The starting design was a 70-residue minibinder that laid two helices and a short strand against its target, the rRNA small subunit methyltransferase F RNA-binding PUA-like domain-containing protein from Candidatus Pacearchaeota.

Target sequence, possibly one domain of the protein: MRINFIKSGEKKKLLKDLNETFGIKEIKHVLLETGKGKVRGFTGSMNREELEELAEIARVETIGLYLFRKEDRGELRLGLDGCHAFGEQIDKNVIEIEDVEKWMKGEDLIVEEDYGMKVVANNGDLLGCGKSTGEKLVNFVPKERRIRRS

Starting binder sequence: MTMPERILRLAEGLIQSLRETPGGHLTVRADPDESEMSEAGRAAYAEFRRLAAESERRRRERDERIKLGR

Folding the sequences together gives this model.
Amino acid sequence: MRINFIKSGEKKKLLKDLNETFGIKEIKHVLLETGKGKVRGFTGSMNREELEELAEIARVETIGLYLFRKEDRGELRLGLDGCHAFGEQIDKNVIEIEDVEKWMKGEDLIVEEDYGMKVVANNGDLLGCGKSTGEKLVNFVPKERRIRRS
Amino acid sequence: MTMPERILRLAEGLIQSLRETPGGHLTVRADPDESEMSEAGRAAYAEFRRLAAESERRRRERDERIKLGR
Repeated sequence: MRINFIKSGEKKKLLKDLNETFGIKEIKHVLLETGKGKVRGFTGSMNREELEELAEIARVETIGLYLFRKEDRGELRLGLDGCHAFGEQIDKNVIEIEDVEKWMKGEDLIVEEDYGMKVVANNGDLLGCGKSTGEKLVNFVPKERRIRRS
Repeated sequence: MTMPERILRLAEGLIQSLRETPGGHLTVRADPDESEMSEAGRAAYAEFRRLAAESERRRRERDERIKLGR
């Protein structure tokens, strides 16, 4: 498995965008790009050479926590784990909702919010990311993290 | 460095990484070949798998708490 580490220059550019959109002030993670614009972060003690060596001796499917994705037009959308990892750093474009069940089932919501990426919250819990069209909040909660029966 | 020594050192690094970030930031879907491990390496890798499973369980428990509004 080849690991595609994000260099410090690109990390600074990504942080600038995350700060402008969500208020995030720092990324402590080592960042890895895994394809289709997805960025994962690793905060363990193993360095890049050690992680690459691990990939030579074991089949490694993932390294790090999925943080965010680069969209086609350069927007960054947070993953659910990314919302939790950045946590209280997120202080811009946060919207409070009441219908947690509808959102966590993967449904879009009717909203009156400005166009753009939003982080959804309920009573101190971050519930992932969506994109407002002005009247609809498109749901980006991944299928595997959605509410399921039983 | 021999393959058994490399595997032991990497397993110890994995354990340390999970202890420093208990939220679970590494997934290994296939294990190294056990024939390439020392006894110490097998024990360390087993401990890594135990800690990784515990970390995954904690993440699932947090998700369930959020879904239930706790």

On the binder's first helix, Met3, Ile7, Leu10 and Leu14 covered a hydrophobic patch formed by target Met46, Leu54 and Ile57, while binder Arg6 and Arg9 paired with the glutamates beside it. The strand hydrogen-bonded to the target's backbone at Arg59 and Thr62. The second helix made mostly charged contacts, including a salt bridge from its Asp63 to target Arg145.

All structures and binding effects described here were estimated by modeling, and none has been tested experimentally. Each variant was made from the best design so far and compared with it, and its edits were carried forward only where stated.

With Arg9 to Ala and Asp63 to Gln, the first variant underperformed the starting design in silico. Binder Arg9 had formed salt bridges with target Glu50 and Glu53, as had binder Asp63 with target Arg145. Neutral replacements could not preserve that pairing, a plausible cost, although the variant could not be placed reliably on the target.

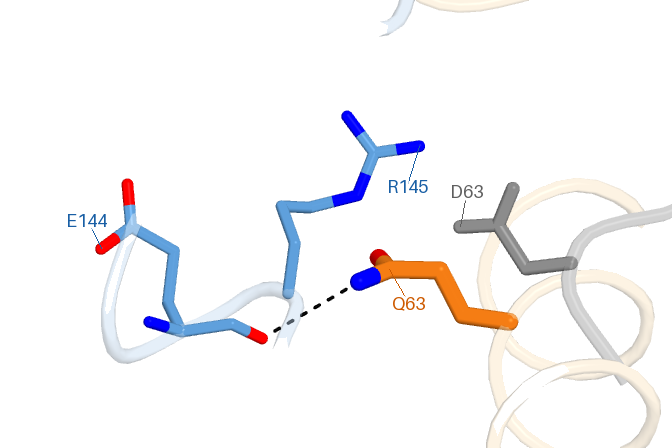
Binder Asp63 to Gln near target Glu144 and Arg145, with the old side chain gray, the new one orange and target residues blue. Here and below, any dashes link polar atoms that lie close in one sampled model; the text counts only contacts that most of the models share.

Leu10 to Ile, paired with Lys67 to Phe, outperformed the starting design in silico. Binder Ile10 kept the leucine's contacts with target Glu50, Glu53 and Ile57 and added Met46 and Leu54. Binder Phe67 retained target Ile147 and also reached Glu101 and Arg149. Broader packing at either site may have been responsible, and both edits were carried forward.

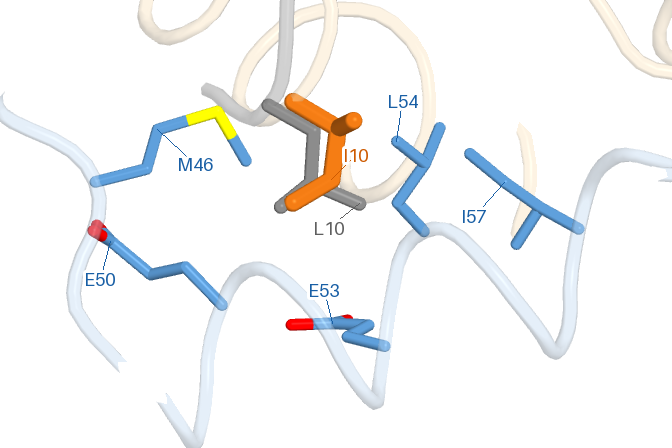
Binder Leu10 to Ile among target Met46, Glu50, Glu53, Leu54 and Ile57.

A variant combining Arg59 to Glu and Arg62 to Lys underperformed the best design so far in silico. Both binder arginines had formed salt bridges with target Asp81, and the second had hydrogen-bonded to target His84. Neither replacement held a stable contact. Glutamate was probably repelled by the aspartate, while lysine kept the charge but lacked arginine's broad hydrogen-bonding group.

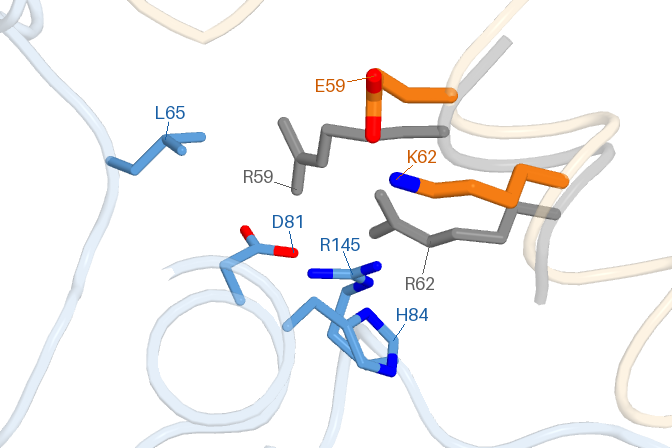
Binder Arg59 to Glu and Arg62 to Lys beside target Leu65, Asp81, His84 and Arg145.

Together, Ser17 to Leu, Ala30 to Ile and Arg65 to Asn underperformed in silico. Binder Ser17 had hydrogen-bonded to target Ser45 and Met46, whereas leucine, lacking a hydroxyl, simply rested on target Phe42. Binder position 30 exchanged a backbone hydrogen bond with target Arg59 for packing on Ala58, and position 65 lost only a marginal contact. The missing hydrogen bonds offered the likeliest explanation.

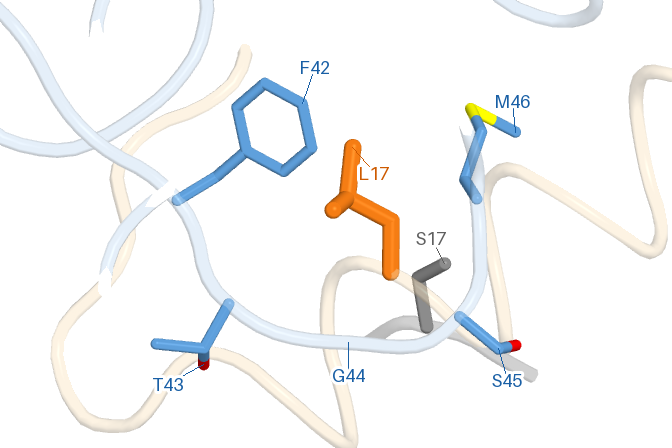
Binder Ser17 to Leu against the target segment from Phe42 to Met46.

The pairing of Ile10 to Met with Leu14 to Ile underperformed by a wide margin in silico. Both original side chains had pressed against target Met46 and Leu54, and the variant had no dependable binding geometry. Since both replacements were hydrophobic too, the result suggested that shape mattered on this patch.

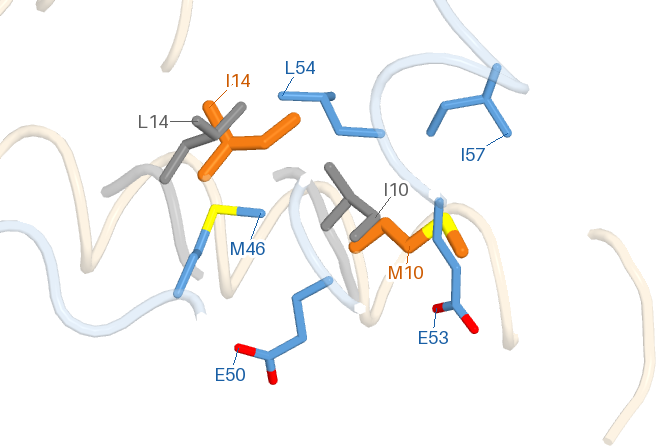
Binder Ile10 to Met and Leu14 to Ile with target Met46, Glu50, Glu53, Leu54 and Ile57.

Ser17 to Asp and Arg70 to His gave a variant that underperformed in silico. The new aspartate still hydrogen-bonded to target Ser45 but no longer to the backbone of Met46. Binder His70 touched only target Val100, giving up the arginine's bonds to Asn122 and Asp125. Either loss of polar contacts could have contributed.

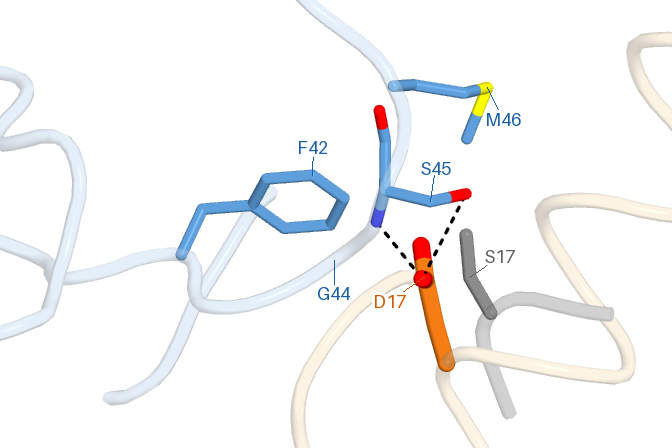
Binder Ser17 to Asp near target Phe42, Gly44, Ser45 and Met46.

When Leu26 to Tyr accompanied Arg65 to Met, the design underperformed in silico. Binder Leu26 had nestled against target Leu54 and Ile63, but tyrosine only grazed target Leu65, perhaps because its larger, polar ring fitted that space poorly. Binder Met65 found no lasting partner, and the salt bridge from binder Arg62 to target Asp81 disappeared.

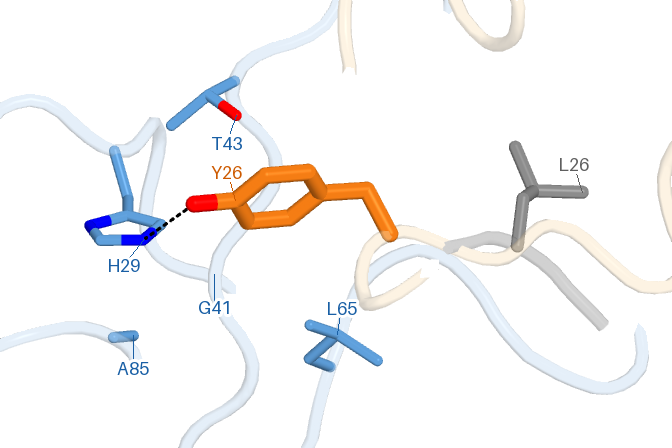
Binder Leu26 to Tyr near target His29, Gly41, Thr43, Leu65 and Ala85, with the old binder overlaid on the new pose.

Introducing Ile10 to Phe and Val28 to Trp made the design underperform severely in silico. Binder Phe10 contacted target Met46, Leu51 and Leu54 but left Glu50, Glu53 and Ile57, while the tryptophan settled on target Val60. The binder shifted and its Leu14 lost the hydrophobic patch, as though the added bulk could not fit the earlier arrangement.

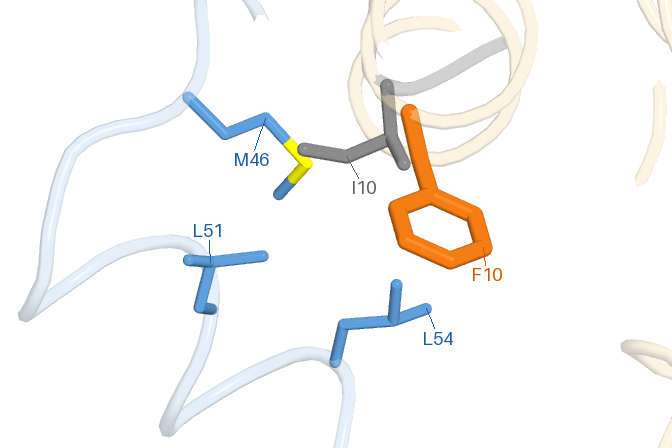
Binder Ile10 to Phe with target Met46, Leu51 and Leu54, the old binder being overlaid on the new pose.

Asp63 to Ile with Phe67 to Leu roughly matched the best design so far in silico. Binder position 63 traded its salt bridge to target Arg145 for packing on Leu80 and Met104, while binder Leu67 kept only target Ile147. Binder Arg62 also lost its polar bonds. Hydrophobic gains may have offset these losses, and neither edit was retained.

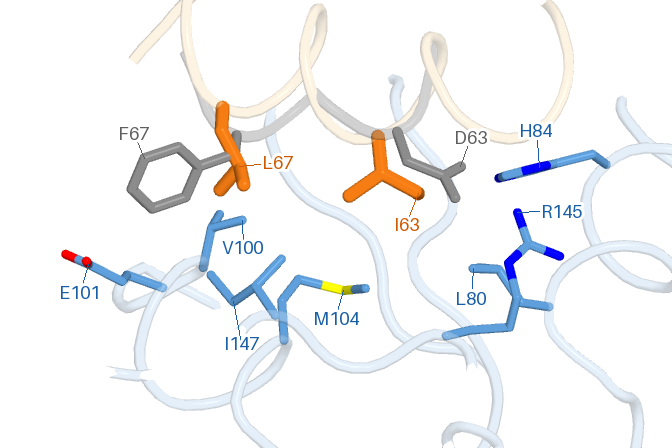
Binder Asp63 to Ile and Phe67 to Leu amid target residues including Leu80, Glu101, Met104, Arg145 and Ile147.

The variant bearing Gln16 to Leu and Arg59 to Phe greatly underperformed in silico. Binder Gln16 had only brushed target Ser45, whereas binder Arg59 had paired with target Asp81. Losing that charge pair seemed the more probable cause, but the variant's placement was too uncertain to reveal new contacts.

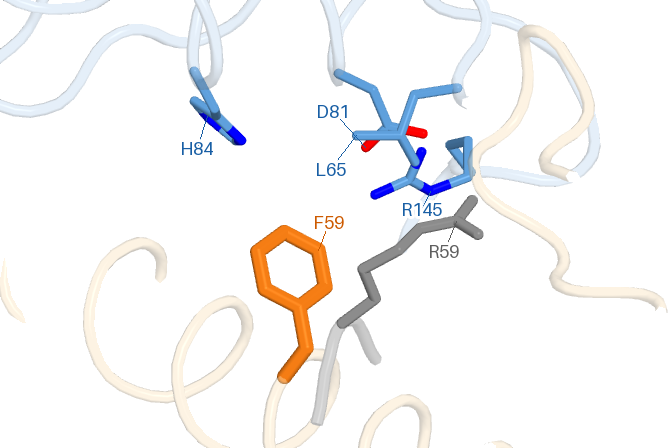
Binder Arg59 to Phe, overlaid on the earlier pose, near target Leu65, Asp81, His84 and Arg145.

Arg29 to Met, Arg59 to Ala and Arg62 to Tyr jointly underperformed in silico. Binder Met29 preserved a backbone hydrogen bond to target Arg59 but not the salt bridge to Glu61. On the binder's second helix, Ala59 fell out of contact and Tyr62 merely leaned on target His84. Target Glu61 and Asp81 thus both lost positive partners, which packing apparently did not replace.

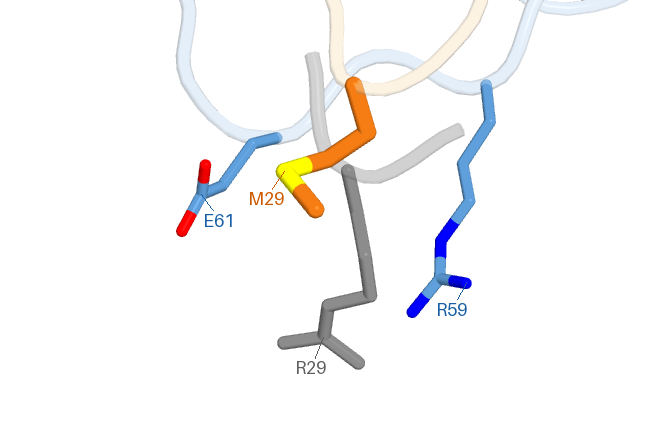
Binder Arg29 to Met beside target Arg59 and Glu61.

A variant with Arg6 to His, His25 to Gln and Pro32 to Leu outperformed the best design so far by a wide margin in silico. Binder position 6 exchanged salt bridges with target Glu53 and Glu56 for contact with Ile57. Binder position 25 lost its backbone bond to target Gly64, and the new leucine covered target Ile57 and Ala58 as proline had. These local changes did not explain the gain, though new packing of binder Thr27 and Val28 on target Thr62 and Ile63 hinted at a better-seated strand. All three edits were kept.

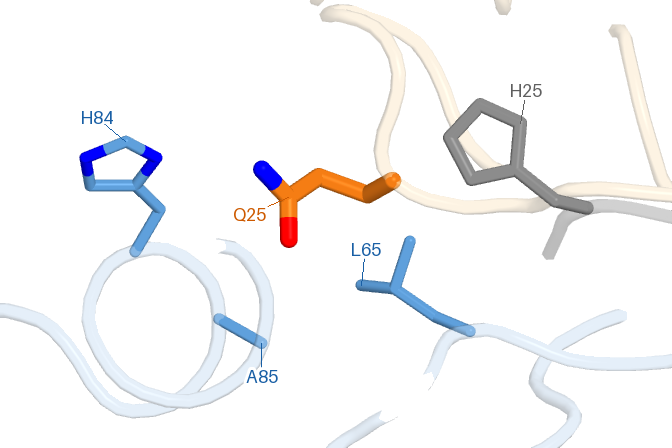
Binder His25 to Gln near target Leu65, His84 and Ala85, with the old binder overlaid on the new pose.

Combining Ser17 to His, Leu26 to Thr and Leu32 to Ile produced a design that underperformed heavily in silico. The histidine bonded to the target backbone at Thr43 instead of Ser45 and Met46. The threonine lost leucine's contact with target Phe42, and binder Ile32 and Met3 both came away from target Ile57. The cost may have been spread across several sites.

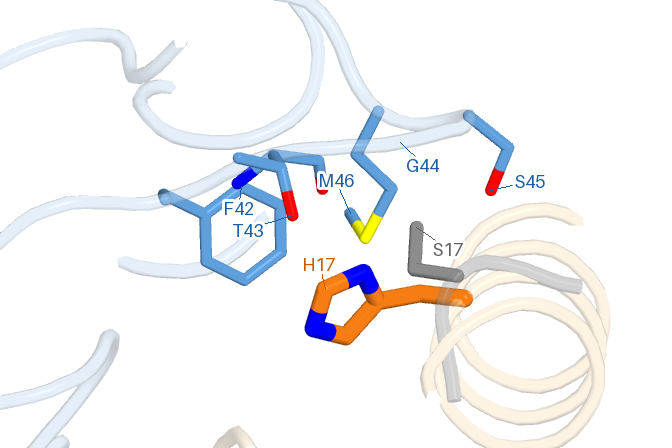
Binder Ser17 to His alongside the target segment from Phe42 to Met46.

Met3 to Phe plus Phe67 to Leu underperformed sharply in silico. Binder Met3 had rested on target Ile57, and binder Phe67 had spanned target Glu101, Met104, Lys105 and Ile147. No trustworthy arrangement emerged for the variant. The earlier tolerance of Leu67 cast suspicion on the binder's Phe3, although that comparison involved a different background and partner edit.

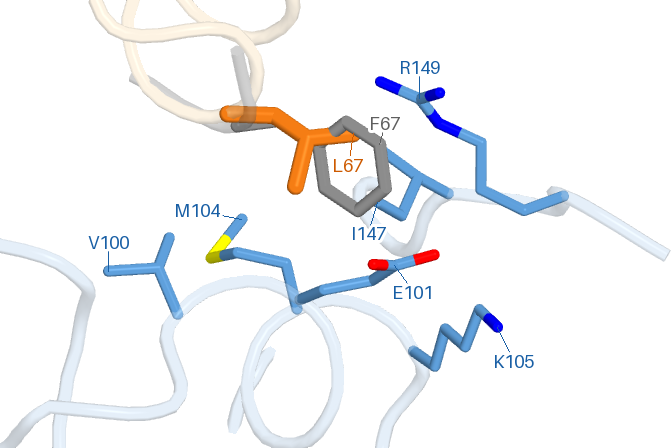
Binder Phe67 to Leu among target Val100, Glu101, Met104, Lys105, Ile147 and Arg149.

With Ile10 to Met and Leu32 to Val, the design greatly underperformed in silico. Binder Ile10 had contacted target Glu53, Leu54 and Ile57, and binder Leu32 had covered target Ile57 and Ala58. The new contacts could not be established. Both variants containing Met10 fared poorly, suggesting a mismatch for its flexible chain, but neither isolated that edit.

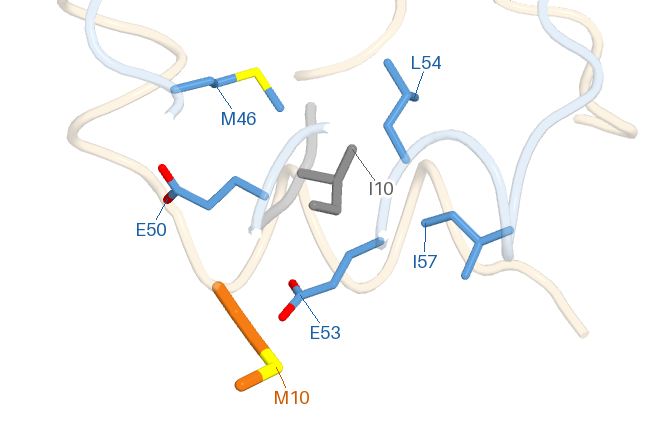
Binder Ile10 to Met, overlaid on the earlier pose, with target Met46, Glu50, Glu53, Leu54 and Ile57.

The set of Met3 to Val, Arg9 to Asn and Leu32 to Tyr underperformed by a large margin in silico. It reshaped two side chains that had lain on target Ile57 and removed a salt bridge to target Glu53. Poorer fit or lost charge could have mattered, but the binder's position was too uncertain to tell.

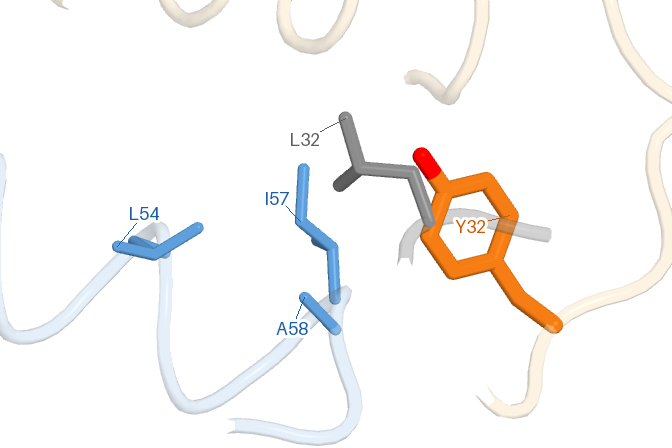
Binder Leu32 to Tyr, overlaid on the earlier pose, near target Leu54, Ile57 and Ala58.

His6 to Arg, made alongside Thr27 to Ile, outperformed the best design so far in silico. Binder Arg6 regained its salt bridges to target Glu53 and Glu56 while keeping contact with Ile57. Like threonine, binder Ile27 lay against target Thr62 and bonded to the backbone of Gly64. Restored charge pairing was the more visible explanation, though isoleucine's suitability for strands may have helped. Both edits were carried forward.

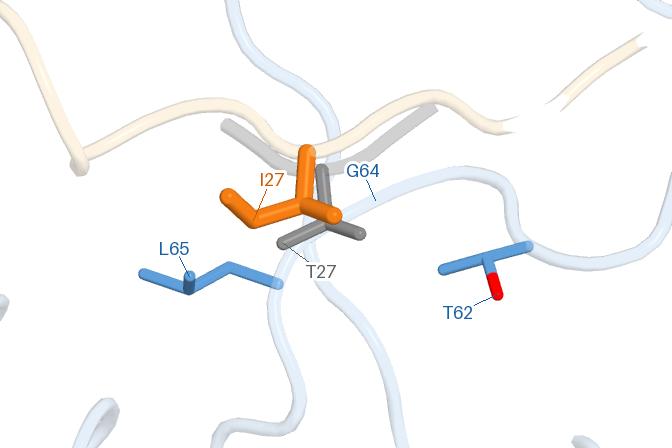
Binder Thr27 to Ile beside target Thr62, Gly64 and Leu65.

Gln25 to His and Asp31 to Glu performed on a par with the best design so far in silico. The histidine turned a glancing contact with target His84 into firmer packing. The glutamate kept the backbone bond to target Arg59 but lost aspartate's packing and salt bridge there. These effects may have been small or offsetting, and the edits were not kept.

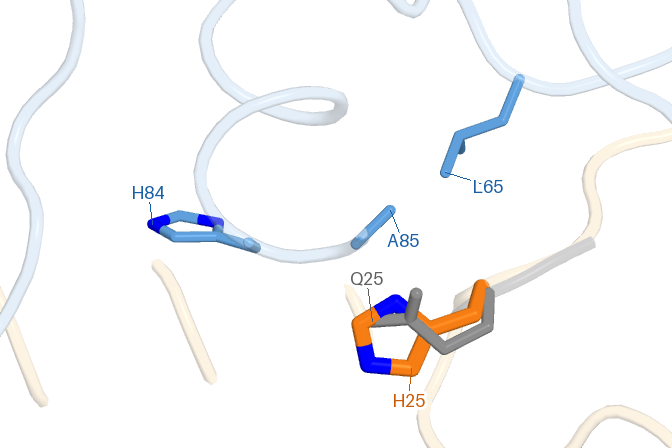
Binder Gln25 to His near target Leu65, His84 and Ala85.

The best design overall carried Leu10 to Ile, His25 to Gln, Thr27 to Ile, Pro32 to Leu and Lys67 to Phe, with Arg6 restored. It far outperformed the starting design in silico, and its interface was predicted with confidence.

Final binder sequence: MTMPERILRIAEGLIQSLRETPGGQLIVRADLDESEMSEAGRAAYAEFRRLAAESERRRRERDERIFLGR

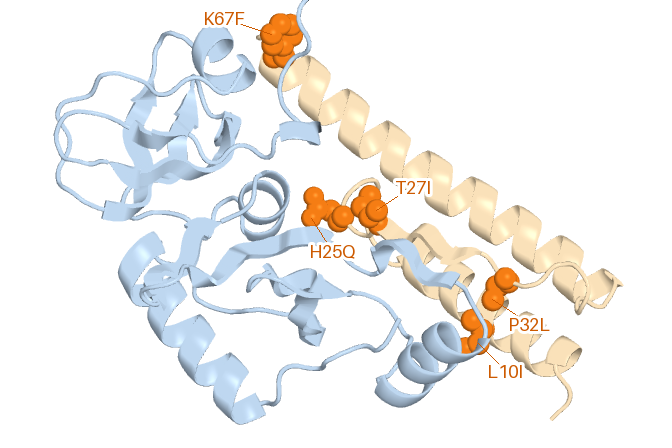
The whole final complex, with the target pale blue, the binder pale orange and side chains that differ from the start as orange spheres.

Because every variant combined edits, preferences at single positions remained inferences. The predictions favored closely fitted nonpolar side chains over target Met46, Leu54, Ile57 and Ala58, supplied by binder Met3, Ile10, Leu14 and Leu32, with arginine at binder positions 6 and 9 near the adjacent glutamates. Small, hydrogen-bonding Ser17 on the binder suited the target loop around Ser45, and binder Leu26 covered target Phe42. The favored strand paired with the target backbone between Arg59 and Gly64, supported by salt bridges from binder Arg29 to target Glu61 and from binder Asp31 to target Arg59.

On the binder's second helix, the predictions favored Arg59 and Arg62 facing target Asp81, and a hydrophobic residue such as Phe67 against target Met104 and Ile147. Binder positions 25, 31 and 63 appeared to allow some variation. The changes to avoid, as modeled, were removing the arginines that faced target acids, replacing binder Ser17 or Leu26, and putting aromatic bulk or differently shaped side chains on the hydrophobic patch around target Leu54 and Ile57.